# Fitting a minibinder to a MerR family transcriptional regulator

A surface that mixes small hydrophobic side chains with charged ones poses two problems for a binder: covering the nonpolar patches closely, and leaving each nearby charge with either a partner or access to water. This site, on a MerR family transcriptional regulator from Actinomycetes, sets alanines and leucines among glutamates, aspartates and arginines. The binder is a helical protein of 85 residues.

Target sequence: MAEREDDLGLYAISVVAQLVGTGQQNIRLYERKGLLTPDRTAGGTRQYSEADLVVLRRISELLEEGLNLAGVAKVLELEAANALLRAELKRARAR

Starting binder: SNRERALALLREARRLAGDSELFDVMGYPFVRAAEESKAALDRIERLFRRHRASDPGPEERENFLIDVAREVLDVYLRVRRRAAQ

In silico complex, binder last:
């Protein structure tokens, strides 16, 4: 099996749509709502990182659980806060 | 642009974080904070410059990443609070 070069980590919207199982129109909607902020090439073409893919997968999971996009945004925000608090607690205990 | 600067810093943070989940969900807050506060972006960049200059070990690197994430989230929450008014 050929080794994947993940240090570039840049994907076109069509590839990301296939990987996540989400239509390109929906990915553009998430960007418009501020849930996703992909980079752009010099020519203006969207490029999605591995981190963007993680976020897209999480959005899809939450929508499948029955949340609307406002609820998704709130969950992502809380997950970021939770991850930070866990890291801070671990640092405090390791001292 | 400020967005491009922020994305470059986020990529560097994720590379330094390795398997840590800390920056998996920080992309949205990171860029939002940078777009809304140039001062926050400048402060975060200074943190990265100091980190690179010191070339610290794994423990100091993890502390650095936590400090970056704290700065990002604090700014993001202030931006969101203002938008809710």
């Amino acid at each position: 099996m050929a080794e994947r070069e993940d240090d570039l980590g840049l994907y076109a919207i069509s590839v990301v749509a296939q990987l996540v199982g989400t239509g390109q129109q929906n990915i553009r909607l998430y960007e418009r709502k501020g849930l996703l902020t992909p980079d752009r090439t010099a020519g203006g073409t969207r490029q999605y990182s591995e981190a963007d893919l993680v976020v897209l997968r999480r959005i899809s999971e939450l929508l499948e659980e029955g949340l609307n996009l406002a609820g998704v945004a709130k969950v992502l925000e809380l997950e970021a806060a939770n991850a930070l608090l866990r890291a801070e607690l671990k640092r405090a205990r390791a001292r | 642009s400020n967005r491009e600067r922020a994305l470059a810093l986020l990529r560097e943070a994720r590379r330094l974080a390795g398997d840590s989940e800390l920056f998996d969900v920080m992309g949205y807050p990171f860029v939002r904070a940078a777009e809304e506060s140039k001062a926050a972006l400048d402060r975060i960049e200074r943190l990265f410059r100091r980190h690179r200059a010191s070339d610290p070990g794994p423990e100091e690197r993890e502390n650095f990443l936590i400090d970056v994430a704290r700065e990002v989230l604090d700014v993001y929450l202030r931006v969101r609070r203002r938008a809710a008014q």

Every complex described here is a computed model, and every binding outcome is a prediction drawn from such models, not a measurement. Substitutions are always in the binder. Each design is compared with the parent sequence, meaning the best design up to that point.

## 1. R80K

Arg80, in binder helix 5, rests against target Glu77 and forms a salt bridge with it, while lying near the like charge of target Lys74. With lysine here, predicted affinity increases, and R80K is carried forward. Lys80 keeps both the salt bridge and the positive neighbour but packs less against target Glu77, so the contacts do not explain the gain.

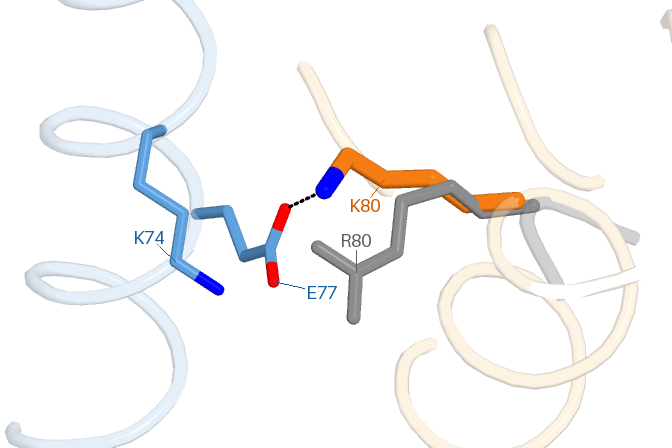
R80K beside target Lys74 and Glu77, with the old side chain in gray, the new one in orange and target residues in blue. The close-ups each come from a single predicted structure, whose polar contacts are dashed; a bond that most other predictions lack is treated as absent in the text.

## 2. V25R

Val25, in binder helix 2, lies against target Glu79 and Ala80. The arginine design scores below the parent sequence. It has no reliably modelled placement, but a long, charged side chain plausibly fits over the alanine methyl group less well than compact valine does.

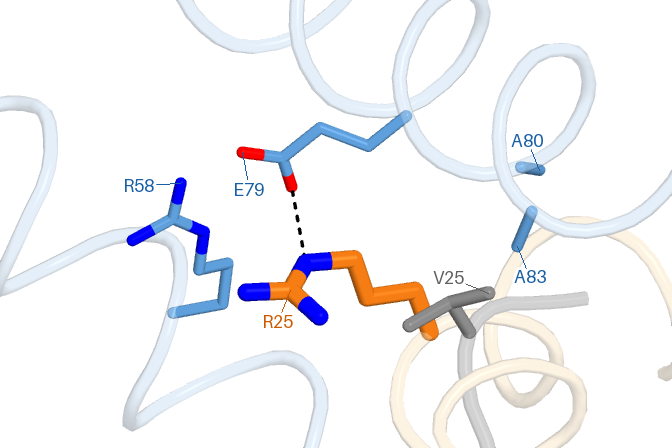
V25R with target Arg58, Glu79, Ala80 and Ala83.

## 3. I66L

Ile66, in binder helix 5, contacts target Ala87, Glu88 and Arg91. The predicted effect of leucine is negative, and the binder's position becomes uncertain. Since the two isomers share size and hydrophobicity, the preference may come from isoleucine's branching close to the backbone.

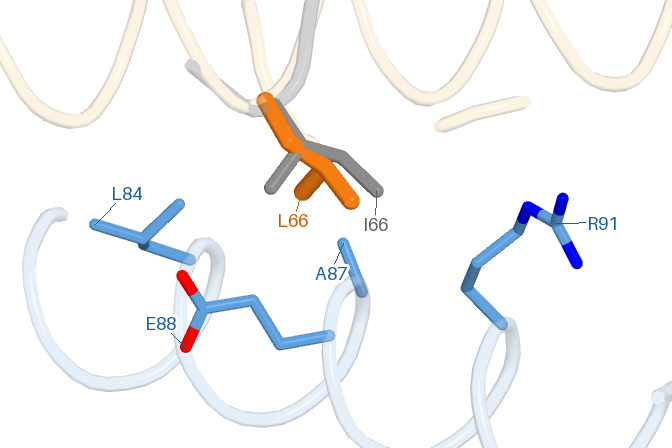
I66L with target Leu84, Ala87, Glu88 and Arg91.

## 4. M26F

From binder helix 2, Met26 reaches target Ala80. With phenylalanine, the modelled interaction gets much weaker. No dependable complex emerges, though a rigid ring may be unable to fit where flexible methionine does.

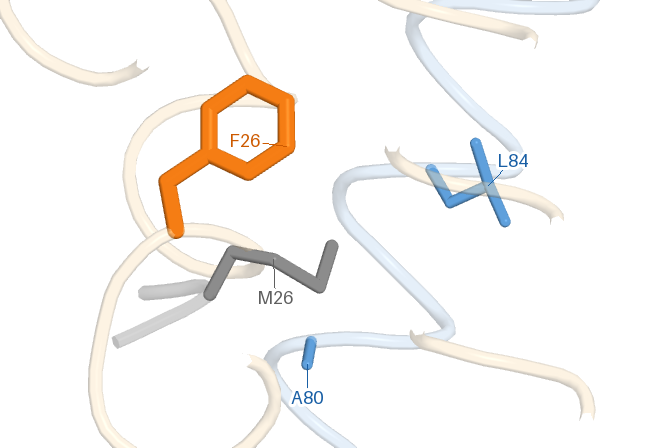
M26F overlaid on the parent's pose, with target Ala80 and Leu84.

## 5. I66W

Tryptophan replaces binder Ile66, which sits against target Ala87, Glu88 and Arg91. This design ranks far lower than the parent sequence and cannot be placed with confidence. The indole is probably too bulky for a space where even leucine is disfavored.

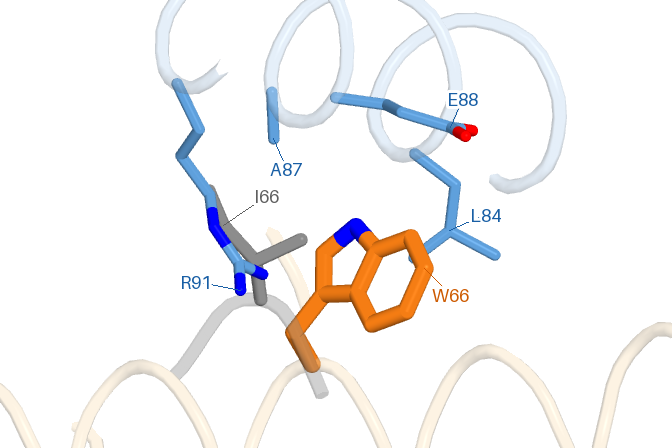
I66W with target Leu84, Ala87, Glu88 and Arg91.

## 6. R14N, G18E and Y28L

Binder Arg14 in helix 1 and Gly18 in the following loop only graze target Arg4, while binder Tyr28 in helix 3 contacts target Leu35 and Ala73. Predicted affinity decreases sharply. Losing the aromatic ring, restricting the loop or making the binder more negative could each contribute, but the geometry is uncertain and the substitutions cannot be separated.

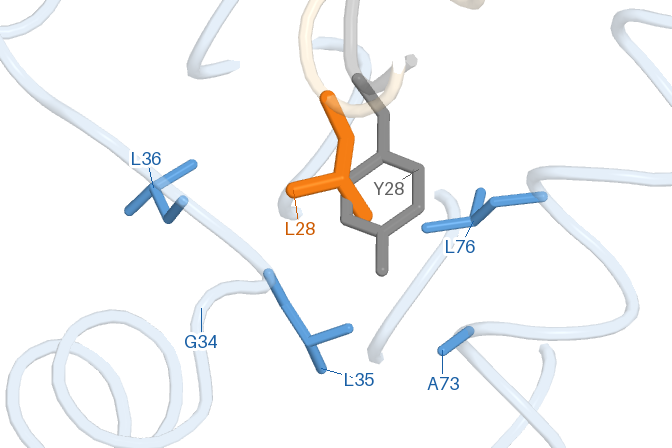
Y28L overlaid on the parent's pose, with target Gly34, Leu35, Leu36, Ala73 and Leu76.

## 7. R11M

Arg11, in binder helix 1, makes only glancing contact with target Asp39. The methionine design scores far below the parent sequence and has no trustworthy pose. So light a contact hardly explains the loss, although a positive charge near the aspartate may help even without close pairing.

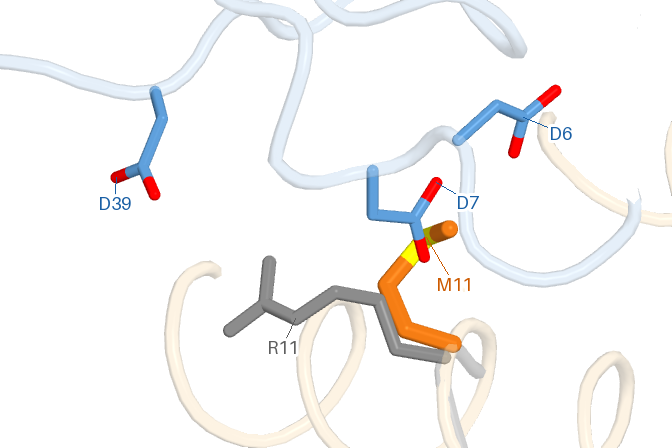
R11M overlaid on the parent's pose, with target Asp6, Asp7 and Asp39.

## 8. Y28P, K38E and V68A

Binder Tyr28 touches target Leu35 and Ala73, whereas binder Lys38 (helix 4) and Val68 (helix 5) have no consistent target partner. Together the substitutions have a negative predicted effect. The binder shifts, its Pro28 retains only target Leu35, and the other two positions stay off the interface. Proline may disturb helix 3, but indirect effects of the other substitutions are also possible.

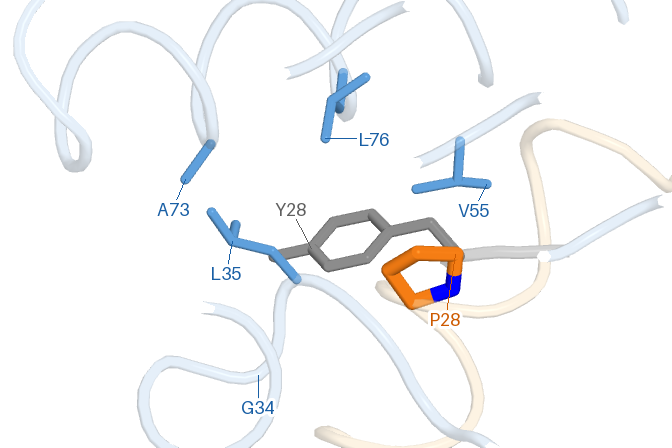
Y28P with target Gly34, Leu35, Val55, Ala73 and Leu76.

## 9. L22K

Leu22, in binder helix 2, covers target Ala83 and Leu84. Lysine makes the modelled interaction far weaker and leaves the arrangement of the complex unresolved. The likely cost is placing a charge on a nonpolar patch that offers no substitute for water.

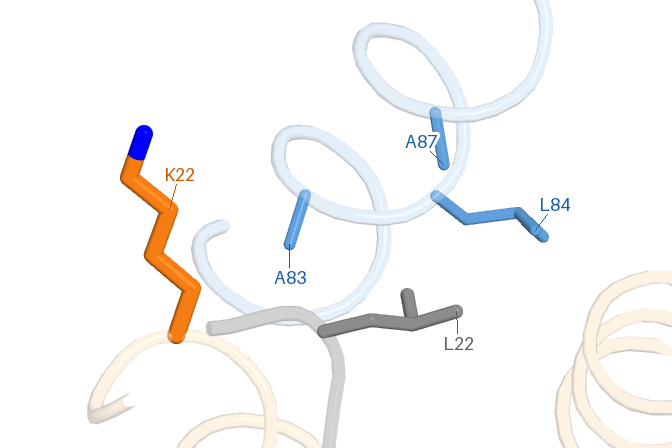
L22K overlaid on the parent's pose, with target Ala83, Leu84 and Ala87.

## 10. D24I

Asp24, in binder helix 2, has no persistent contact with the target. The isoleucine design ranks higher, so D24I joins R80K in the parent sequence.

Ile24 meets target Ala80, and the binder settles differently. Its Phe23 now reaches target Ala51 and Val54, and its Arg14 forms a salt bridge with target Asp52. Binder Leu22 and Met26 leave target Ala83 and Ala80, respectively. A more hydrophobic helix 2 probably suits this surface, with some of the benefit perhaps coming from the repositioning.

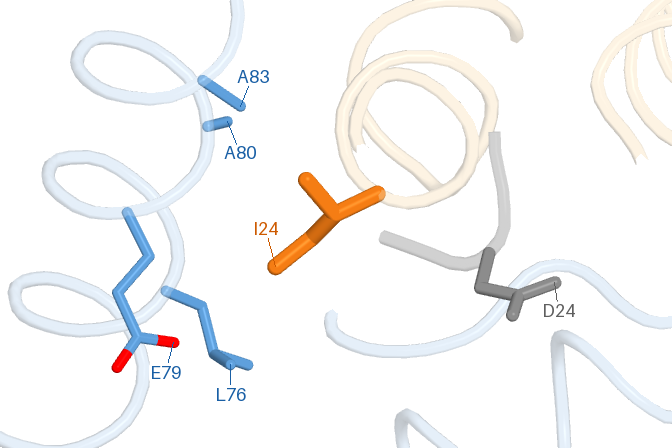
D24I with target Leu76, Glu79, Ala80 and Ala83, the previous binder overlaid on the new pose.

## 11. F23Y

Phe23, in binder helix 2, lies against target Ala51 and Val54. Adding a hydroxyl decreases predicted affinity. Tyr23 keeps both contacts, binder Glu21 gains target Ala83, and binder Lys80 no longer presses against target Glu77 or sits close to target Lys74. These mixed changes give no clear cause, though the hydroxyl may be poorly solvated beside nonpolar residues.

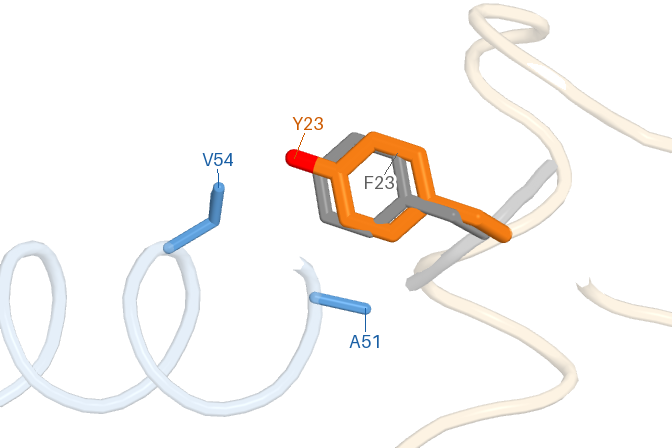
F23Y with target Ala51 and Val54.

## 12. I66R

In the current parent sequence, binder Ile66 touches target Ala87 and Arg91. Arginine has a strongly negative predicted effect and yields no convincing placement. Repulsion from target Arg91 may contribute, but the leucine and tryptophan results suggest a broader need for isoleucine's shape.

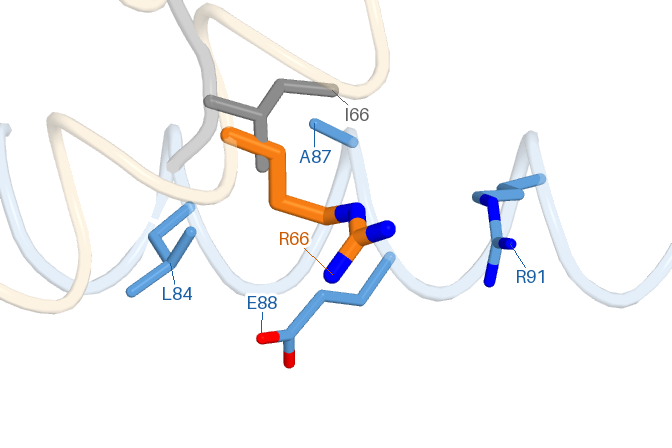
I66R with target Leu84, Ala87, Glu88 and Arg91.

## 13. L7K, L10F and F23M

In binder helix 1, Leu7 touches target Thr37 and Leu10 has no regular target contact. Binder Phe23 covers target Ala51 and Val54. This design scores above the parent sequence, and all three substitutions are carried forward.

Lys7 lies along target Asp39 and forms a salt bridge with it, binder Met23 contacts target Glu50 and Ala51, and binder Phe10 stays off the interface. Binder Arg14, Ile24 and Tyr28 gain target Ser49, Val54 and Thr37, respectively, while binder Arg11 and Arg14 lose their salt bridges to target Asp39 and Asp52. The new charge pair is a plausible contributor, but this design alone cannot assign credit.

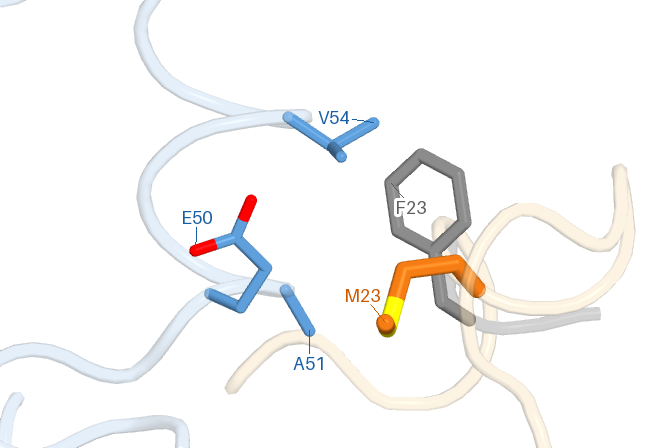
F23M with target Glu50, Ala51 and Val54.

## 14. K7L, M23F and V25Y

Binder Lys7 pairs with target Asp39, binder Met23 touches target Glu50 and Ala51, and binder Val25 rests on target Ala80. The modelled interaction gets weaker. In a shifted pose, Tyr25 spans target Val55, Arg58, Leu76, Glu79 and Ala80, binder Leu7 returns to target Thr37, and binder Phe23 finds no stable partner. The tyrosine's broad reach may not offset losing the Lys7 salt bridge and the contact of binder Ile24 with target Ala80.

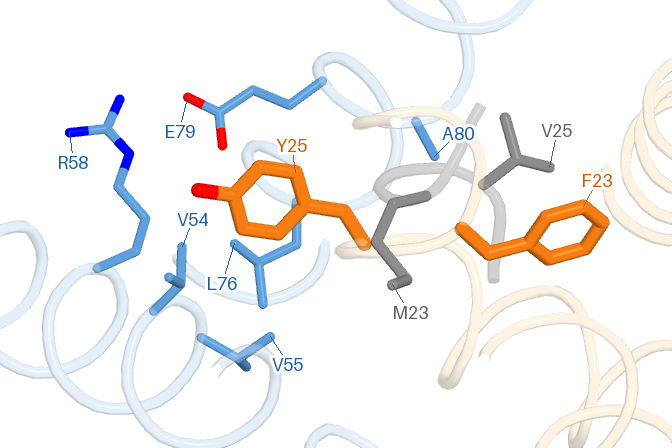
V25Y and M23F with target Val54, Val55, Arg58, Leu76, Glu79 and Ala80, the previous binder overlaid on the new pose.

## 15. K7N, R15W and F30H

In binder helix 1, Lys7 pairs with target Asp39 and Arg15 makes no lasting target contact. Phe30, in binder helix 3, covers target Leu76, Glu77 and Ala80. Predicted affinity decreases greatly, and the new contacts cannot be read reliably. Removing a charge pair and putting a polar ring on a largely nonpolar patch could both be costly, although their shares are unknown.

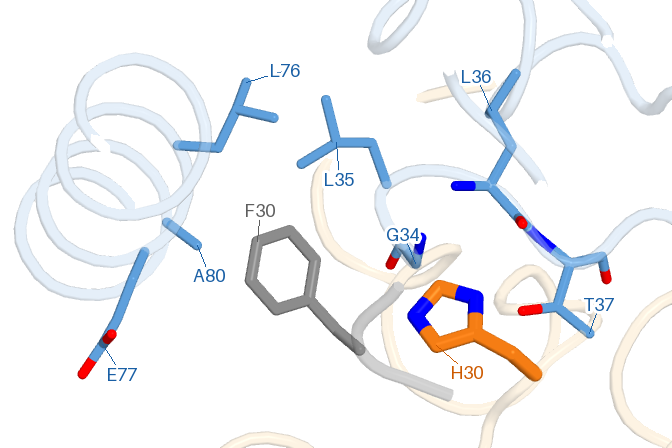
F30H overlaid on the parent's pose, with target Gly34, Leu35, Leu36, Thr37, Leu76, Glu77 and Ala80.

## 16. Y28V

Binder Tyr28 now touches target Thr37 and makes a backbone hydrogen bond with target Asp52. The valine design ranks far lower. Val28 contacts target Gly34 instead, and binder Lys7 and Arg14 lose target Asp39 and Ser49. Tyrosine's reach may help seat this whole region, which would fit the losses in the designs carrying leucine or proline here.

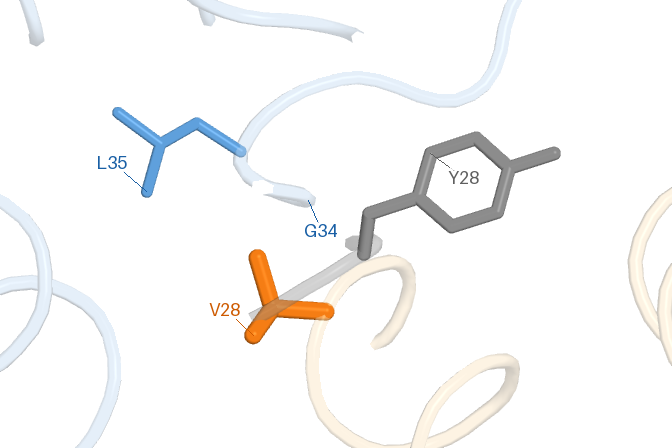
Y28V with target Gly34 and Leu35, the previous binder overlaid on the new pose.

## 17. K7L

Binder Lys7, the salt-bridge partner of target Asp39, reverts to leucine with no other substitution. The predicted effect is negative. Leu7 holds no consistent target contact, and binder Met23, Ile24 and Leu73 lose target Glu50, Val54 and Ala80, respectively. This comparison isolates a benefit of lysine, probably arising from its charge pair.

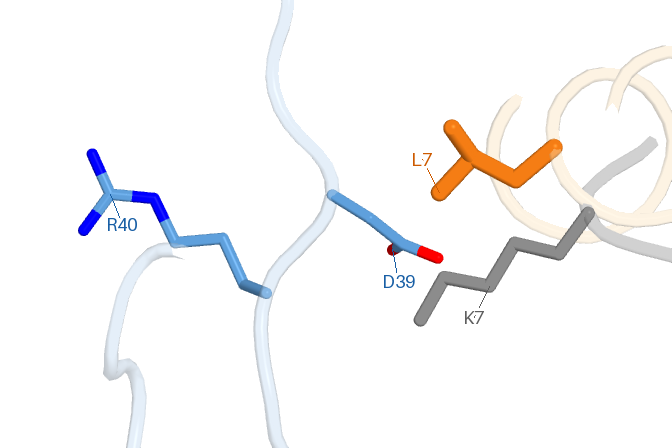
K7L with target Asp39 and Arg40.

## 18. V25P, M26F and R49A

Binder Val25 touches target Ala80, binder Met26 just brushes target Ala51, and Arg49 in binder helix 4 has no regular target partner. The design scores far below the parent sequence. Pro25 and Phe26 both contact target Ala80, but binder Arg14, Met23 and Ile66 lose target Ser49, Glu50 and Glu88. Proline may distort helix 2, and M26F alone is unfavorable in design 4, yet neither can be singled out here.

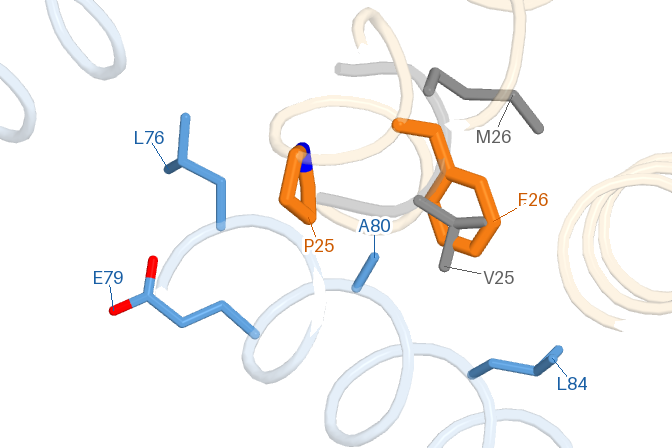
V25P and M26F with target Leu76, Glu79, Ala80 and Leu84, the previous binder overlaid on the new pose.

## 19. L73N

Leu73, in binder helix 5, sits among target Ala80, Ala81 and Leu84. With asparagine, the modelled interaction becomes much weaker. Asn73 retains only target Leu84, and contacts rearrange as far away as binder helix 1. A polar amide is probably poor cover for this hydrophobic patch.

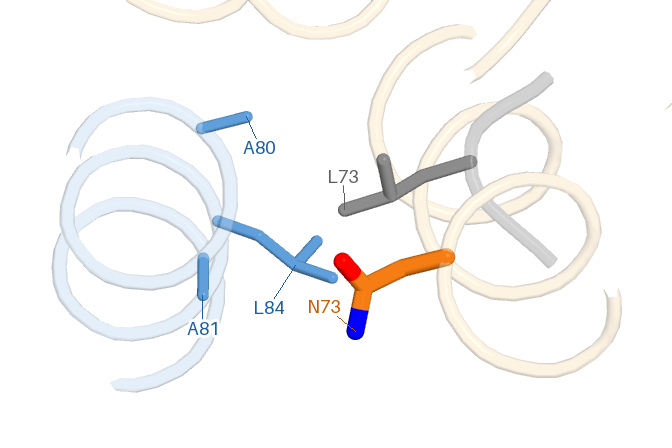
L73N with target Ala80, Ala81 and Leu84.

## The resulting binder

Design 13 is the best overall and ranks far higher than the starting binder. It carries L7K, L10F, F23M, D24I and R80K.

Final binder: SNRERAKALFREARRLAGDSELMIVMGYPFVRAAEESKAALDRIERLFRRHRASDPGPEERENFLIDVAREVLDVYLRVKRRAAQ

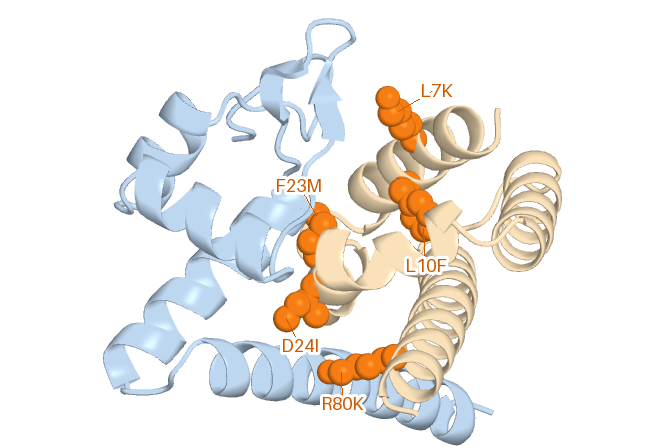
The whole final complex, with the target in pale blue, the binder in pale orange and side chains that differ from the start as orange spheres.

## What the predictions favor

The predictions favor closely fitted hydrophobic side chains along the target helix from Leu76 to Ala87. Binder Leu22, Ile24, Val25, Phe30, Ile66 and Leu73 supply them, with several converging on target Ala80. Shape appears to matter as well as hydrophobicity, since even leucine ranks below isoleucine at binder position 66.

Around this core, the models favor complementary charges: binder Lys7 for target Asp39 and binder Lys80 for target Glu77. Binder Glu21, Asp67 and Arg70 also pair with target Arg86, Arg91 and Glu88, respectively, though no substitution tests them. Tyrosine is preferred at binder position 28, near target Thr37 and Asp52. Binder Met23 and Phe10 belong to the best design, but their separate value is unknown.

The predictions argue against polar or charged side chains at binder positions 22, 25, 66 and 73, aromatic bulk at 26 and 66, tyrosine at 23 and smaller residues at 28. They also favor caution with lightly contacting residues such as binder Arg11, whose replacement by methionine carries a large predicted cost.